# Tuning a minibinder against a Katanobacteria pseudouridine synthase, round by round

The target is a pseudouridine synthase from Katanobacteria, and the sequence shown may be only one domain of it.

Target sequence: MTQKVDLIFEDDYILVLNKPSGMVVNISDTSPGETLQNYTQEKLAKELADADKESDFYKRGGLVHRIDKETSGVVVAAKDEETFVSLQVQFKGREVEKEYVALIFGKLDEEKIEISAPIGRSPRNRTKMAIVSDGKEAVTTVEQAEERVVDGEVLSLVRAFPKTGRTHQIRVHLAALNHPIVGDDLYAGKRRSVISRKIFGRLMLHAHKITFTHPKTGERASFEAGLPSEFAA

Starting binder: REERRERRREIRRLRREARREGDVDGEAFELANRYLELADEQGAELVFANAEALMRVLRSNPRLAERVARRQR

Here is the predicted structure of the unmutated complex.
């Protein structure tokens, strides 16, 4: 399935984008193919031409945060450096509200579960993150939304609300609850990964909604990326 | 098969670590053992770096601890 970047919202200060699953957010020396940053650098060519080339705004093509390569959904970019810094402060201060939708193995035994567990790089596998005693604080709330049965497997559609933005946070926290995300080749284990590939072709995690204070107007603004068709019942 | 063998080695390591910590907190040790048995039974990926991390999370997340206790019945 070919997916492209969709523009959700644009004004003089921000871009809100819908990133497809499988697209890396930032350009790096080792990223083959197109990234979300390639899109924003093309879209903001004029704004970036006038920018301080040593600024993070320039170096990141306006992107103020990221989501995992295989995660789809909302990503915000700034169109000038002042806006970039304002949004960055909001992310660091935990002033940005985020709602994800995930399809997980099993069913939560409570309607709402909160997990607080620090996250850092796995000492045994550098490609994975883990819950580590001296890791960075990470808090995720998960709510049961809909139970499903697919090819004999009990699955659940859930909403996840991370209060922090650590690498792979929702994926690691759900795996710690023994409810890994469908399509998560890193944290679901081999049996569940085989089942996932048979039924679904992607990580079933979507950044559905983001809410923050608009840097120019000072008002709270919310933006949504619609659920991909893979999430439909 | 190789993943299952590796997971079981990791479980044994975490149990040995938890045993050493269990002299201080026997309830957390028992919960850690129950968690590890559940993870092995379900083929779950172990996302805890060490037993200290696992036991700390079980102590500080009462809902997870209660869920683990119920599932071992």
């Amino acid at each position: 399935m070919t997916q492209k970047v969709d523009l959700i919202f644009e004004d003089d200060y921000i871009l809100v984008l819908n990133k497809p699953s499988g697209m890396v957010v930032n350009i790096s020396d080792t990223s083959p193919g197109e990234t979300l940053q390639n899109y924003t650098q093309e879209k903001l060519a004029k704004e970036l031409a006038d920018a301080d080339k040593e600024s993070d705004f320039y170096k990141r093509g306006g992107l103020v945060h990221r989501i995992d390569k295989e995660t789809s959904g909302v990503v915000v970019a700034a169109k000038d450096e002042e806006t970039f810094v304002s949004l960055q402060v909001q992310f660091k201060g935990r002033e940005v509200e985020k709602e994800y939708v995930a399809l997980i193995f099993g069913k939560l035994d409570e309607e709402k579960i909160e997990i607080s567990a620090p996250i850092g790089r796995s000492p045994r596998n550098r490609t994975k993150m883990a819950i580590v005693s001296d890791g960075k604080e990470a808090v995720t709330t998960v709510e049961q939304a809909e139970e499903r049965v697919v090819d004999g497997e009990v699955l659940s559609l859930v909403r996840a609300f991370p209060k922090t933005g650590r690498t792979h946070q929702i994926r690691v926290h759900l795996a710690a609850l023994n409810h890994p995300i469908v399509g998560d080749d890193l944290y679901a284990g081999k049996r569940r990964s085989v089942i996932s590939r048979k039924i679904f072709g992607r990580l079933m995690l979507h950044a559905h909604k983001i809410t923050f204070t608009h840097p120019k107007t000072g008002e709270r603004a919310s933006f949504e990326a619609g659920l991909p068709s893979e999430f439909a019942a | 098969r190789e993943e299952r063998r590796e997971r079981r080695r990791e479980i044994r390591r975490l149990r040995r670590e938890a045993r050493r910590e269990g002299d201080v907190d026997g309830e957390a040790f028992e919960l850690a053992n129950r968690y590890l048995e559940l993870a092995d039974e379900q083929g779950a990926e172990l996302v805890f770096a060490n037993a200290e991390a696992l036991m700390r999370v079980l102590r500080s997340n009462p809902r997870l601890a209660e869920r683990v206790a119920r599932r071992q019945r």

Everything below is computed, not measured: the structures are models, and each verdict on binding is a prediction read from a model's view of the interface.

## Round 1: Q42L and A44S

Judged against the template, here still the starting design, the Q42L and A44S variant's hold on the target was predicted to be far looser. In the template, the binder's Q42, on helix 2, made a hydrogen bond to the target's N178. A44, in the loop that follows, sat near N178 and R192 of the target without a firm contact. The model gave no trustworthy placement for the variant, so there are no new contacts to read. Leucine cannot hydrogen bond through its side chain, which may have cost the link to N178, but the substitutions came together and the blame cannot be divided. The template stayed as it was.

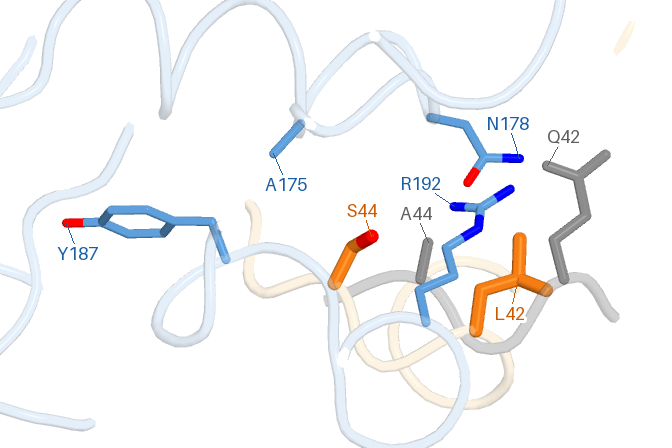
Q42L and A44S in the binder, with old side chains in gray, new ones in orange, and target residues A175, N178, Y187 and R192 in blue. In every panel, a dashed line is a polar contact in that particular model; the text follows the consensus of the predictions, so the two can differ.

## Round 2: E45W and A53M

Predicted engagement of the target by the E45W and A53M variant waned sharply. The binder's E45, in the loop after helix 2, had formed a salt bridge with the target's K128 and rested against Y187. A53, on helix 3, had nestled against I131 and V132. Again the variant's pose was too uncertain to interpret. Both substitutions brought in much larger side chains, and one or both may have been hard to fit, though this round cannot say which mattered. Neither was carried forward.

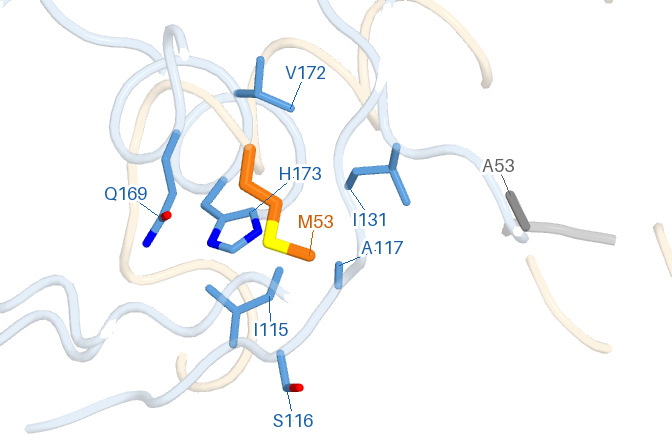
A53M laid onto the earlier design's pose, with target residues I115, S116, A117, I131, Q169, V172 and H173.

## Round 3: F48V

After F48V, the binder was predicted to bind much more loosely. F48 sits in the same binder loop as E45, and its aromatic ring had covered the target's I131 and A176, a greasy patch. No reliable pose emerged for V48. Valine is also hydrophobic, so the character of the side chain was kept while much of its size was lost. The likeliest reading is that valine was too small to cover the patch that phenylalanine had covered. F48 remained in the template.

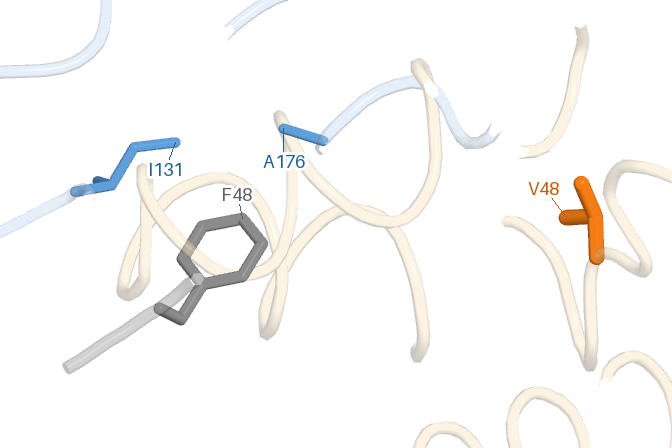
F48V laid onto the earlier design's pose, with target residues I131 and A176.

## Round 4: E45K

Status of E45K: predicted affinity was heavily diminished versus the template. This substitution reversed the charge at position 45. The glutamate had paired with the target's K128 while resting on Y187; a lysine there would face K128 with a like charge. The model could not place this variant with confidence either, so the repulsion is an inference and not something seen in a pose. The template kept E45.

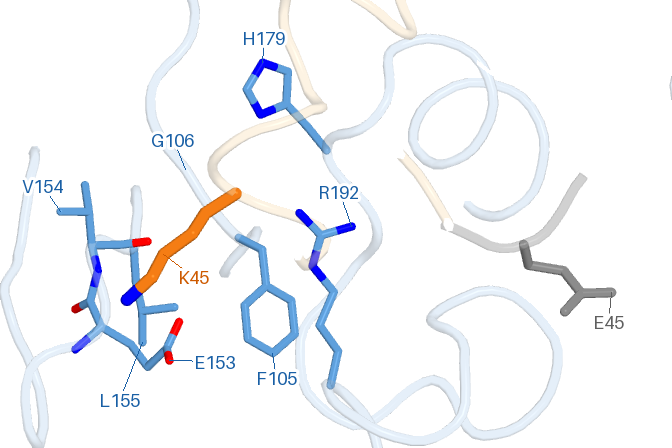
E45K laid onto the earlier design's pose, with target residues F105, G106, E153, V154, L155, H179 and R192.

## Round 5: Q42N

If the binder took on Q42N, its engagement with the target would likely be preserved. Asparagine has the same amide group as glutamine on a shorter side chain. In the model, N42 came near the target's N178 and R191 but no longer held the hydrogen bond to N178, perhaps because it was too short to reach. Elsewhere, the binder's R67 lost its salt bridge with D109, while R63 gained contact with I113. The prediction did not separate the variant from the template, and Q42 was kept.

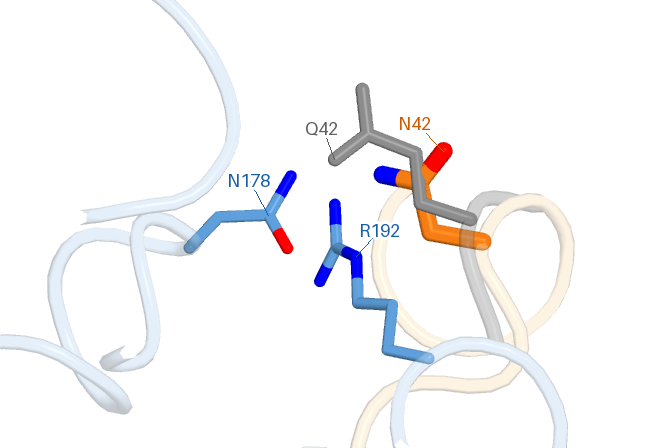
Q42N in the binder, with target residues N178 and R192.

## Round 6: A44M

Honestly, the A44M mutant looked like an improvement, as far as the prediction goes. The alanine at this loop position had been close to the target's N178 and R192 without properly touching either. The methionine lay against N178. The plain explanation is size: a longer, flexible side chain can cover a surface that alanine's single methyl group leaves exposed. With only this substitution in play, the predicted gain belongs to it. M44 was carried forward into a new template.

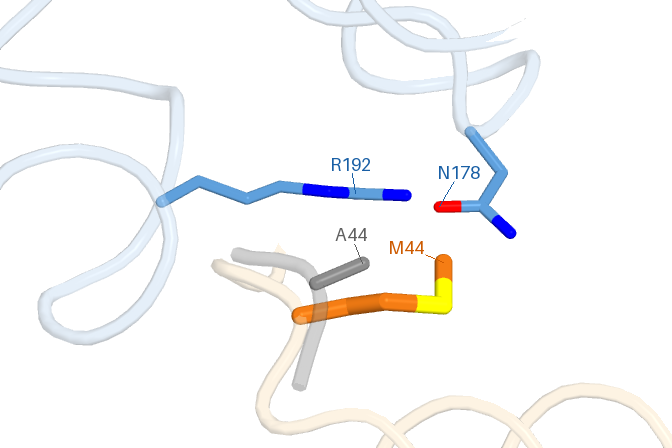
A44M in the binder, with target residues N178 and R192.

## Round 7: N50D and N61Q

Judged against the template, the N50D and N61Q variant's hold on the target was predicted to be firmer. N50, in the loop leading into helix 3, had only brushed the target's S133. D50 lay against that serine and hydrogen bonded both to it and to its backbone. N61, in the loop before helix 4, had no steady contact in the template; Q61 hydrogen bonded to the backbone of the target's E114 and rested on L177.

There were knock-on shifts too: the binder's A53 now touched S133 and R63 touched D109, while A49 lost a backbone hydrogen bond to R124. Both new side chains found polar partners, which may explain the gain, but their shares cannot be separated. D50 and Q61 joined M44 in the template.

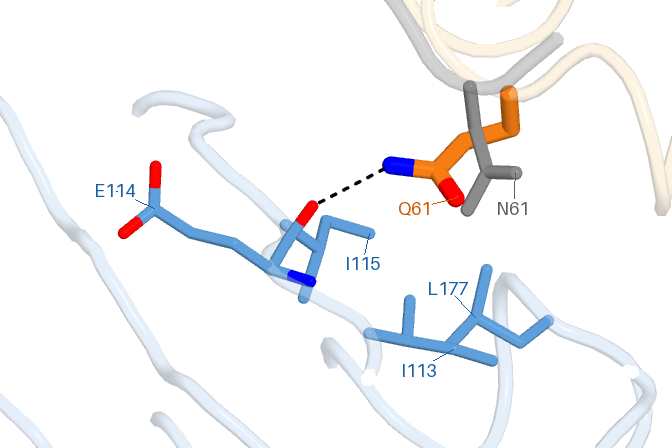
N61Q in the binder, with target residues I113, E114, I115 and L177.

## Round 8: A49G

Predicted engagement of the target by the A49G variant persisted essentially unchanged. A49 lies in the binder loop beside F48. Its methyl group had touched the target's P123 and V132, and its backbone had shared a hydrogen bond with the backbone of I131. Glycine has no side chain to make the first kind of contact, but it kept the second. A53 also lost its contact with S133. The surviving backbone link may be what matters most here. A49 stayed in the template.

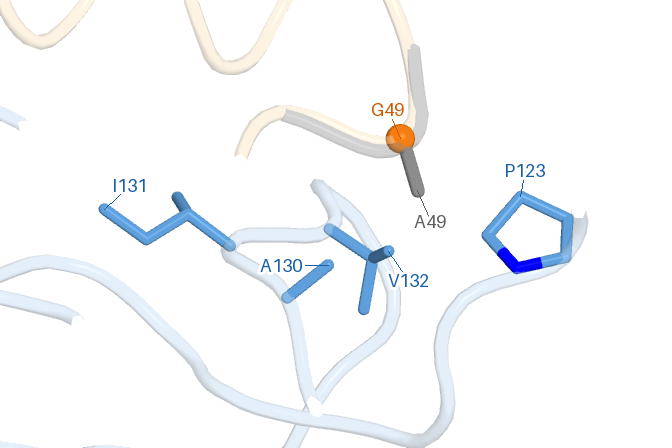
A49G in the binder, with target residues P123, A130, I131 and V132.

## Round 9: F48L and Q61R

After F48L and Q61R, the binder was predicted to bind more loosely. L48 still covered the target's I131 but lost A176, which the phenylalanine had also reached. R61 exchanged Q61's hydrogen bond to the backbone of E114 for a salt bridge with E110, and it touched I113 as well as L177. The binder's R56 gained contact with P118, and A53 lost S133.

On paper the arginine made a reasonable trade, so the smaller side chain at 48 is a plausible weak point, but the pairing leaves that unproven. The template kept F48 and Q61.

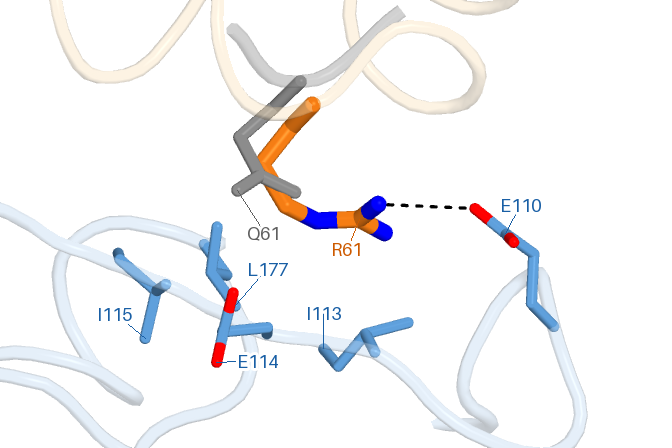
Q61R in the binder, with target residues E110, I113, E114, I115 and L177.

## Round 10: M55F

Status of M55F: predicted affinity was diminished versus the template. M55 is on helix 3 of the binder and had no steady contact with the target, and neither did the phenylalanine that replaced it. The interface contacts therefore do not explain the result. A bulkier, more rigid side chain might have disturbed the binder's own packing, but nothing in the contacts tests that idea. M55 was retained.

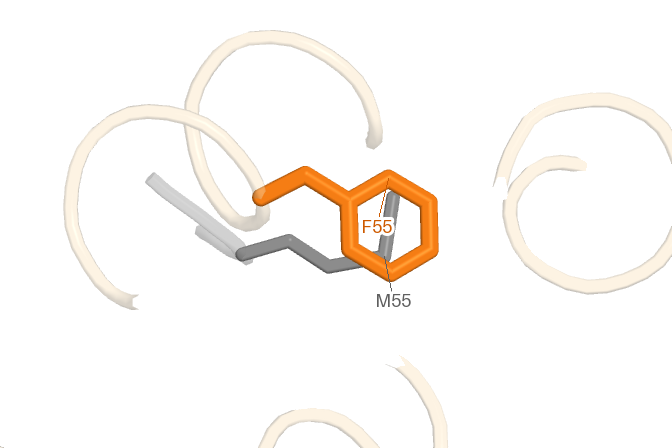
M55F in the binder, where no target residue is close enough to be drawn.

## Round 11: E21S and A49G

If the binder took on E21S and A49G, its engagement with the target would likely be preserved. E21, on helix 1, made no steady contact with the target, and nor did S21. At position 49, glycine again gave up the contacts with P123 and V132 while keeping the backbone hydrogen bond with I131. The binder's V57 picked up contact with I131, and A53 lost its contact with S133. Serine removes a charge at position 21, but with no target residue in steady contact there, little change is unsurprising. The template was unchanged.

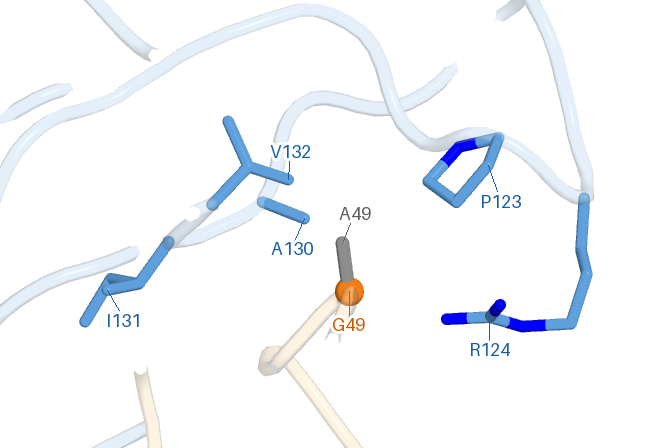
A49G in the binder, with target residues P123, R124, A130, I131 and V132.

## Round 12: E27K

Honestly, the E27K mutant looked like a wash in the prediction. E27 lies on helix 2 of the binder, away from any steady contact with the target, and the lysine made none either. A charge reversal is a drastic change where a side chain meets a charged partner, as position 45 does. Here there was no such partner, which probably explains the indifference. E27 stayed.

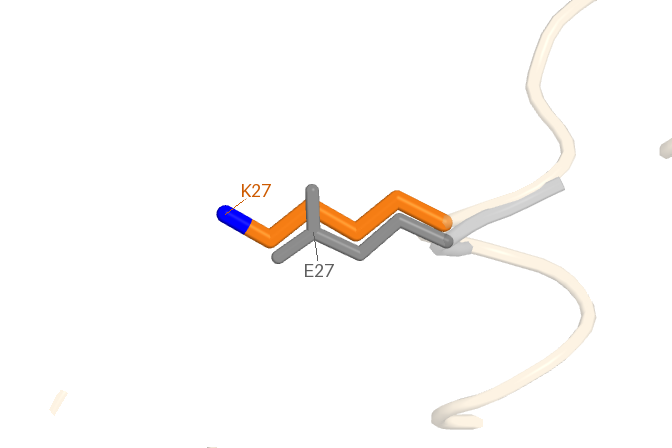
E27K in the binder, where no target residue is close enough to be drawn.

## Round 13: E21S and R71E

Judged against the template, the E21S and R71E variant's hold on the target was predicted to be neither firmer nor looser. Both positions, on helix 1 and helix 4 of the binder, lacked steady contact with the target before and after. The likely reason is the same as for E27K: changes in charge away from the interface had no direct partner to gain or lose. Neither substitution was adopted.

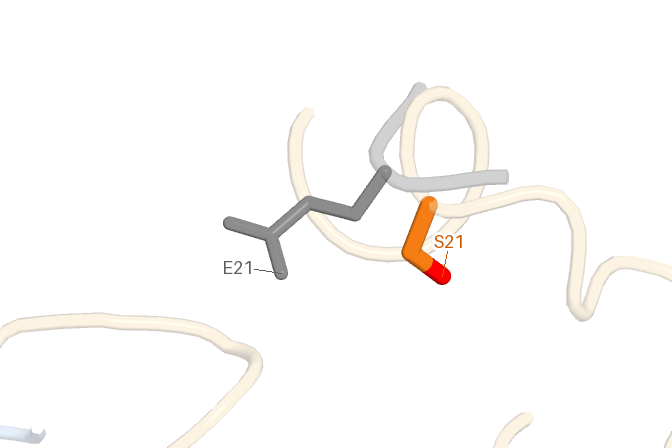
E21S in the binder, where no target residue is close enough to be drawn.

## Round 14: Y35T

Predicted engagement of the target by the Y35T variant waned severely. Y35, on helix 2 of the binder, had used its side chain to hydrogen bond to the backbone of the target's A176. T35 made no steady contact at all. Threonine also carries a hydroxyl group, so polarity alone was not enough; its much shorter side chain probably could not reach. Y35 was kept.

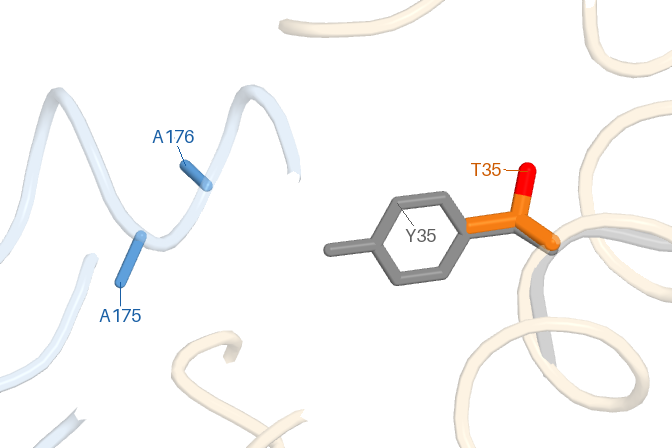
Y35T in the binder, with target residues A175 and A176.

## Round 15: M44N

After M44N, the binder was predicted to bind as before. The methionine's contact with the target's N178 was replaced by a hydrogen bond from N44 to R192. The neighbors rearranged: Y35 gained a hydrogen bond and close contact with N178, while Q42 lost its own hydrogen bond to that residue. The polar contacts gained may have offset those lost, leaving no predicted advantage. M44 remained.

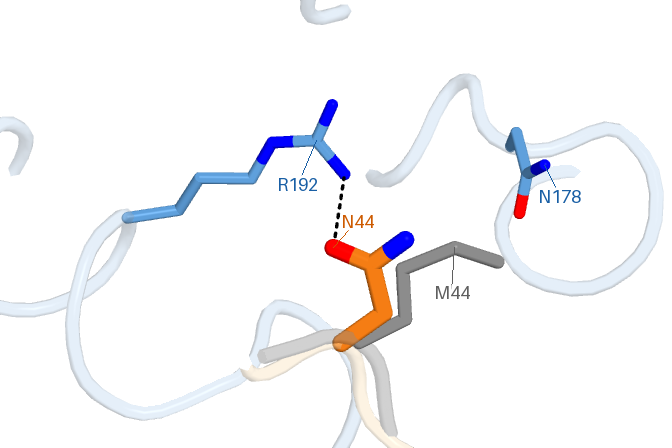
M44N in the binder, with target residues N178 and R192.

## Round 16: E45I and L64W

Status of E45I and L64W: predicted affinity was retained from the template. I45 gave up the salt bridge with K128 but stayed against the target's Y187 and added G189. W64, on helix 4, kept the leucine's contact with L177 and gained a hydrogen bond to that residue's backbone. The binder's E3 also gained a hydrogen bond to the backbone of K190, while R63 lost its contact with D109. Unlike lysine, isoleucine brings no like charge to K128, which may be why it was tolerated, though L64W could have masked a cost. The template kept E45 and L64.

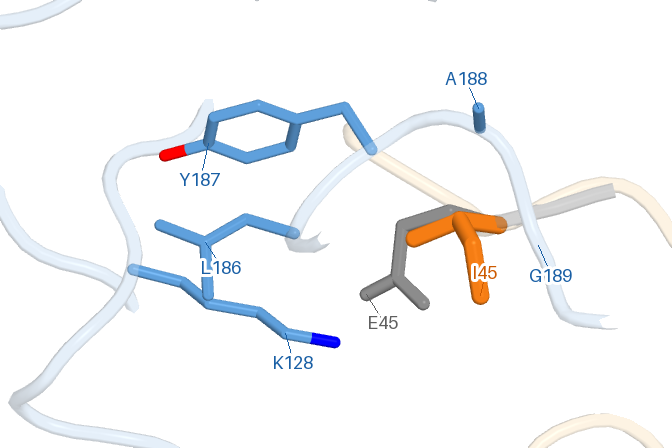
E45I in the binder, with target residues K128, L186, Y187, A188 and G189.

## Round 17: L38I and R63L

If the binder took on L38I and R63L, its engagement with the target would likely be preserved. L38, on helix 2, only grazed the target's N178, and so did isoleucine, a side chain of similar size and character. On helix 4, L63 kept the arginine's contacts with D109 and E110, even though leucine cannot pair with their negative charges. Since the template's R63 touched these acids without a steady salt bridge, there was perhaps little charge pairing to lose. Neither substitution was carried forward.

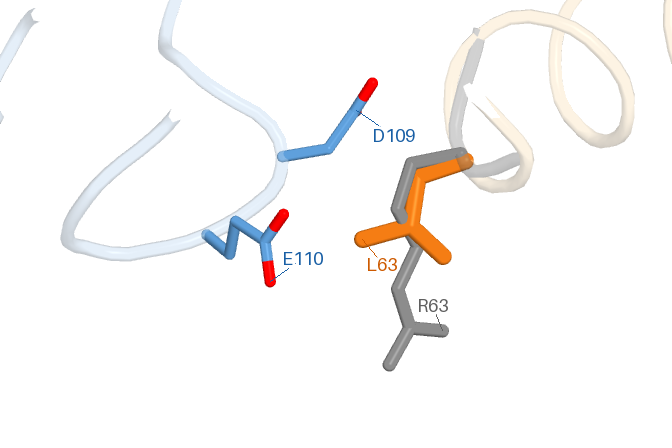
R63L in the binder, with target residues D109 and E110.

## The final design

The best design was the template set in round 7, which differs from the start by A44M, N50D and N61Q. Its binding is predicted to be far better than that of the starting design.

Final binder: REERRERRREIRRLRREARREGDVDGEAFELANRYLELADEQGMELVFADAEALMRVLRSQPRLAERVARRQR

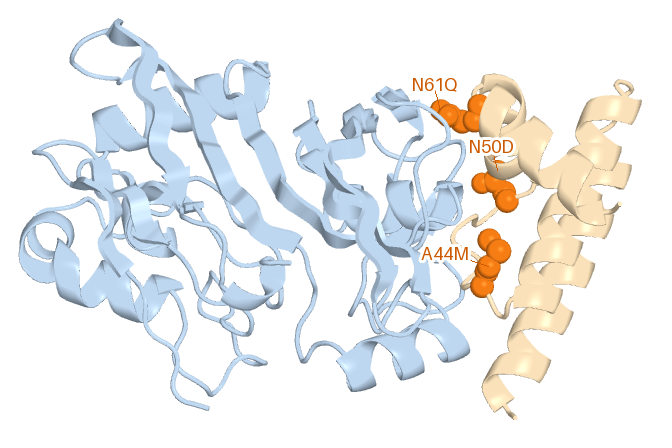
The whole final complex, with the target in pale blue, the binder in pale orange, and the side chains that differ from the start as orange spheres.

## What this target wants from a binder

The predictions favor a binder that covers the target's greasy patch around I131 and A176 and meets the polar and charged groups around it. At position 48, they favor phenylalanine: valine alone was predicted to be much worse, and leucine did poorly alongside Q61R. At position 35, they favor tyrosine, long enough to reach the backbone of A176, where threonine was not.

Near N178, a side chain larger than alanine is favored at position 44. Methionine improved the prediction and asparagine matched it by a different set of contacts. Glutamine at 42 can hydrogen bond to N178, yet asparagine was predicted to do about as well without that bond, so the bond itself may not be decisive. Leucine there is a risk, though it was tried only with A44S.

Position 45 faces K128, so a positive charge is best avoided. Glutamate suits it, and isoleucine was tolerated alongside L64W. Aspartate at 50, meeting S133, and glutamine at 61, meeting the backbone of E114, are favored as a pair; their separate worth is unknown.

Position 49 accepts glycine as long as the backbone link to I131 persists. Positions 21, 27 and 71 lie away from the contacts, and changes there were predicted to matter little. Distance is no guarantee of safety, however: M55F touched nothing on the target and was still predicted to weaken binding.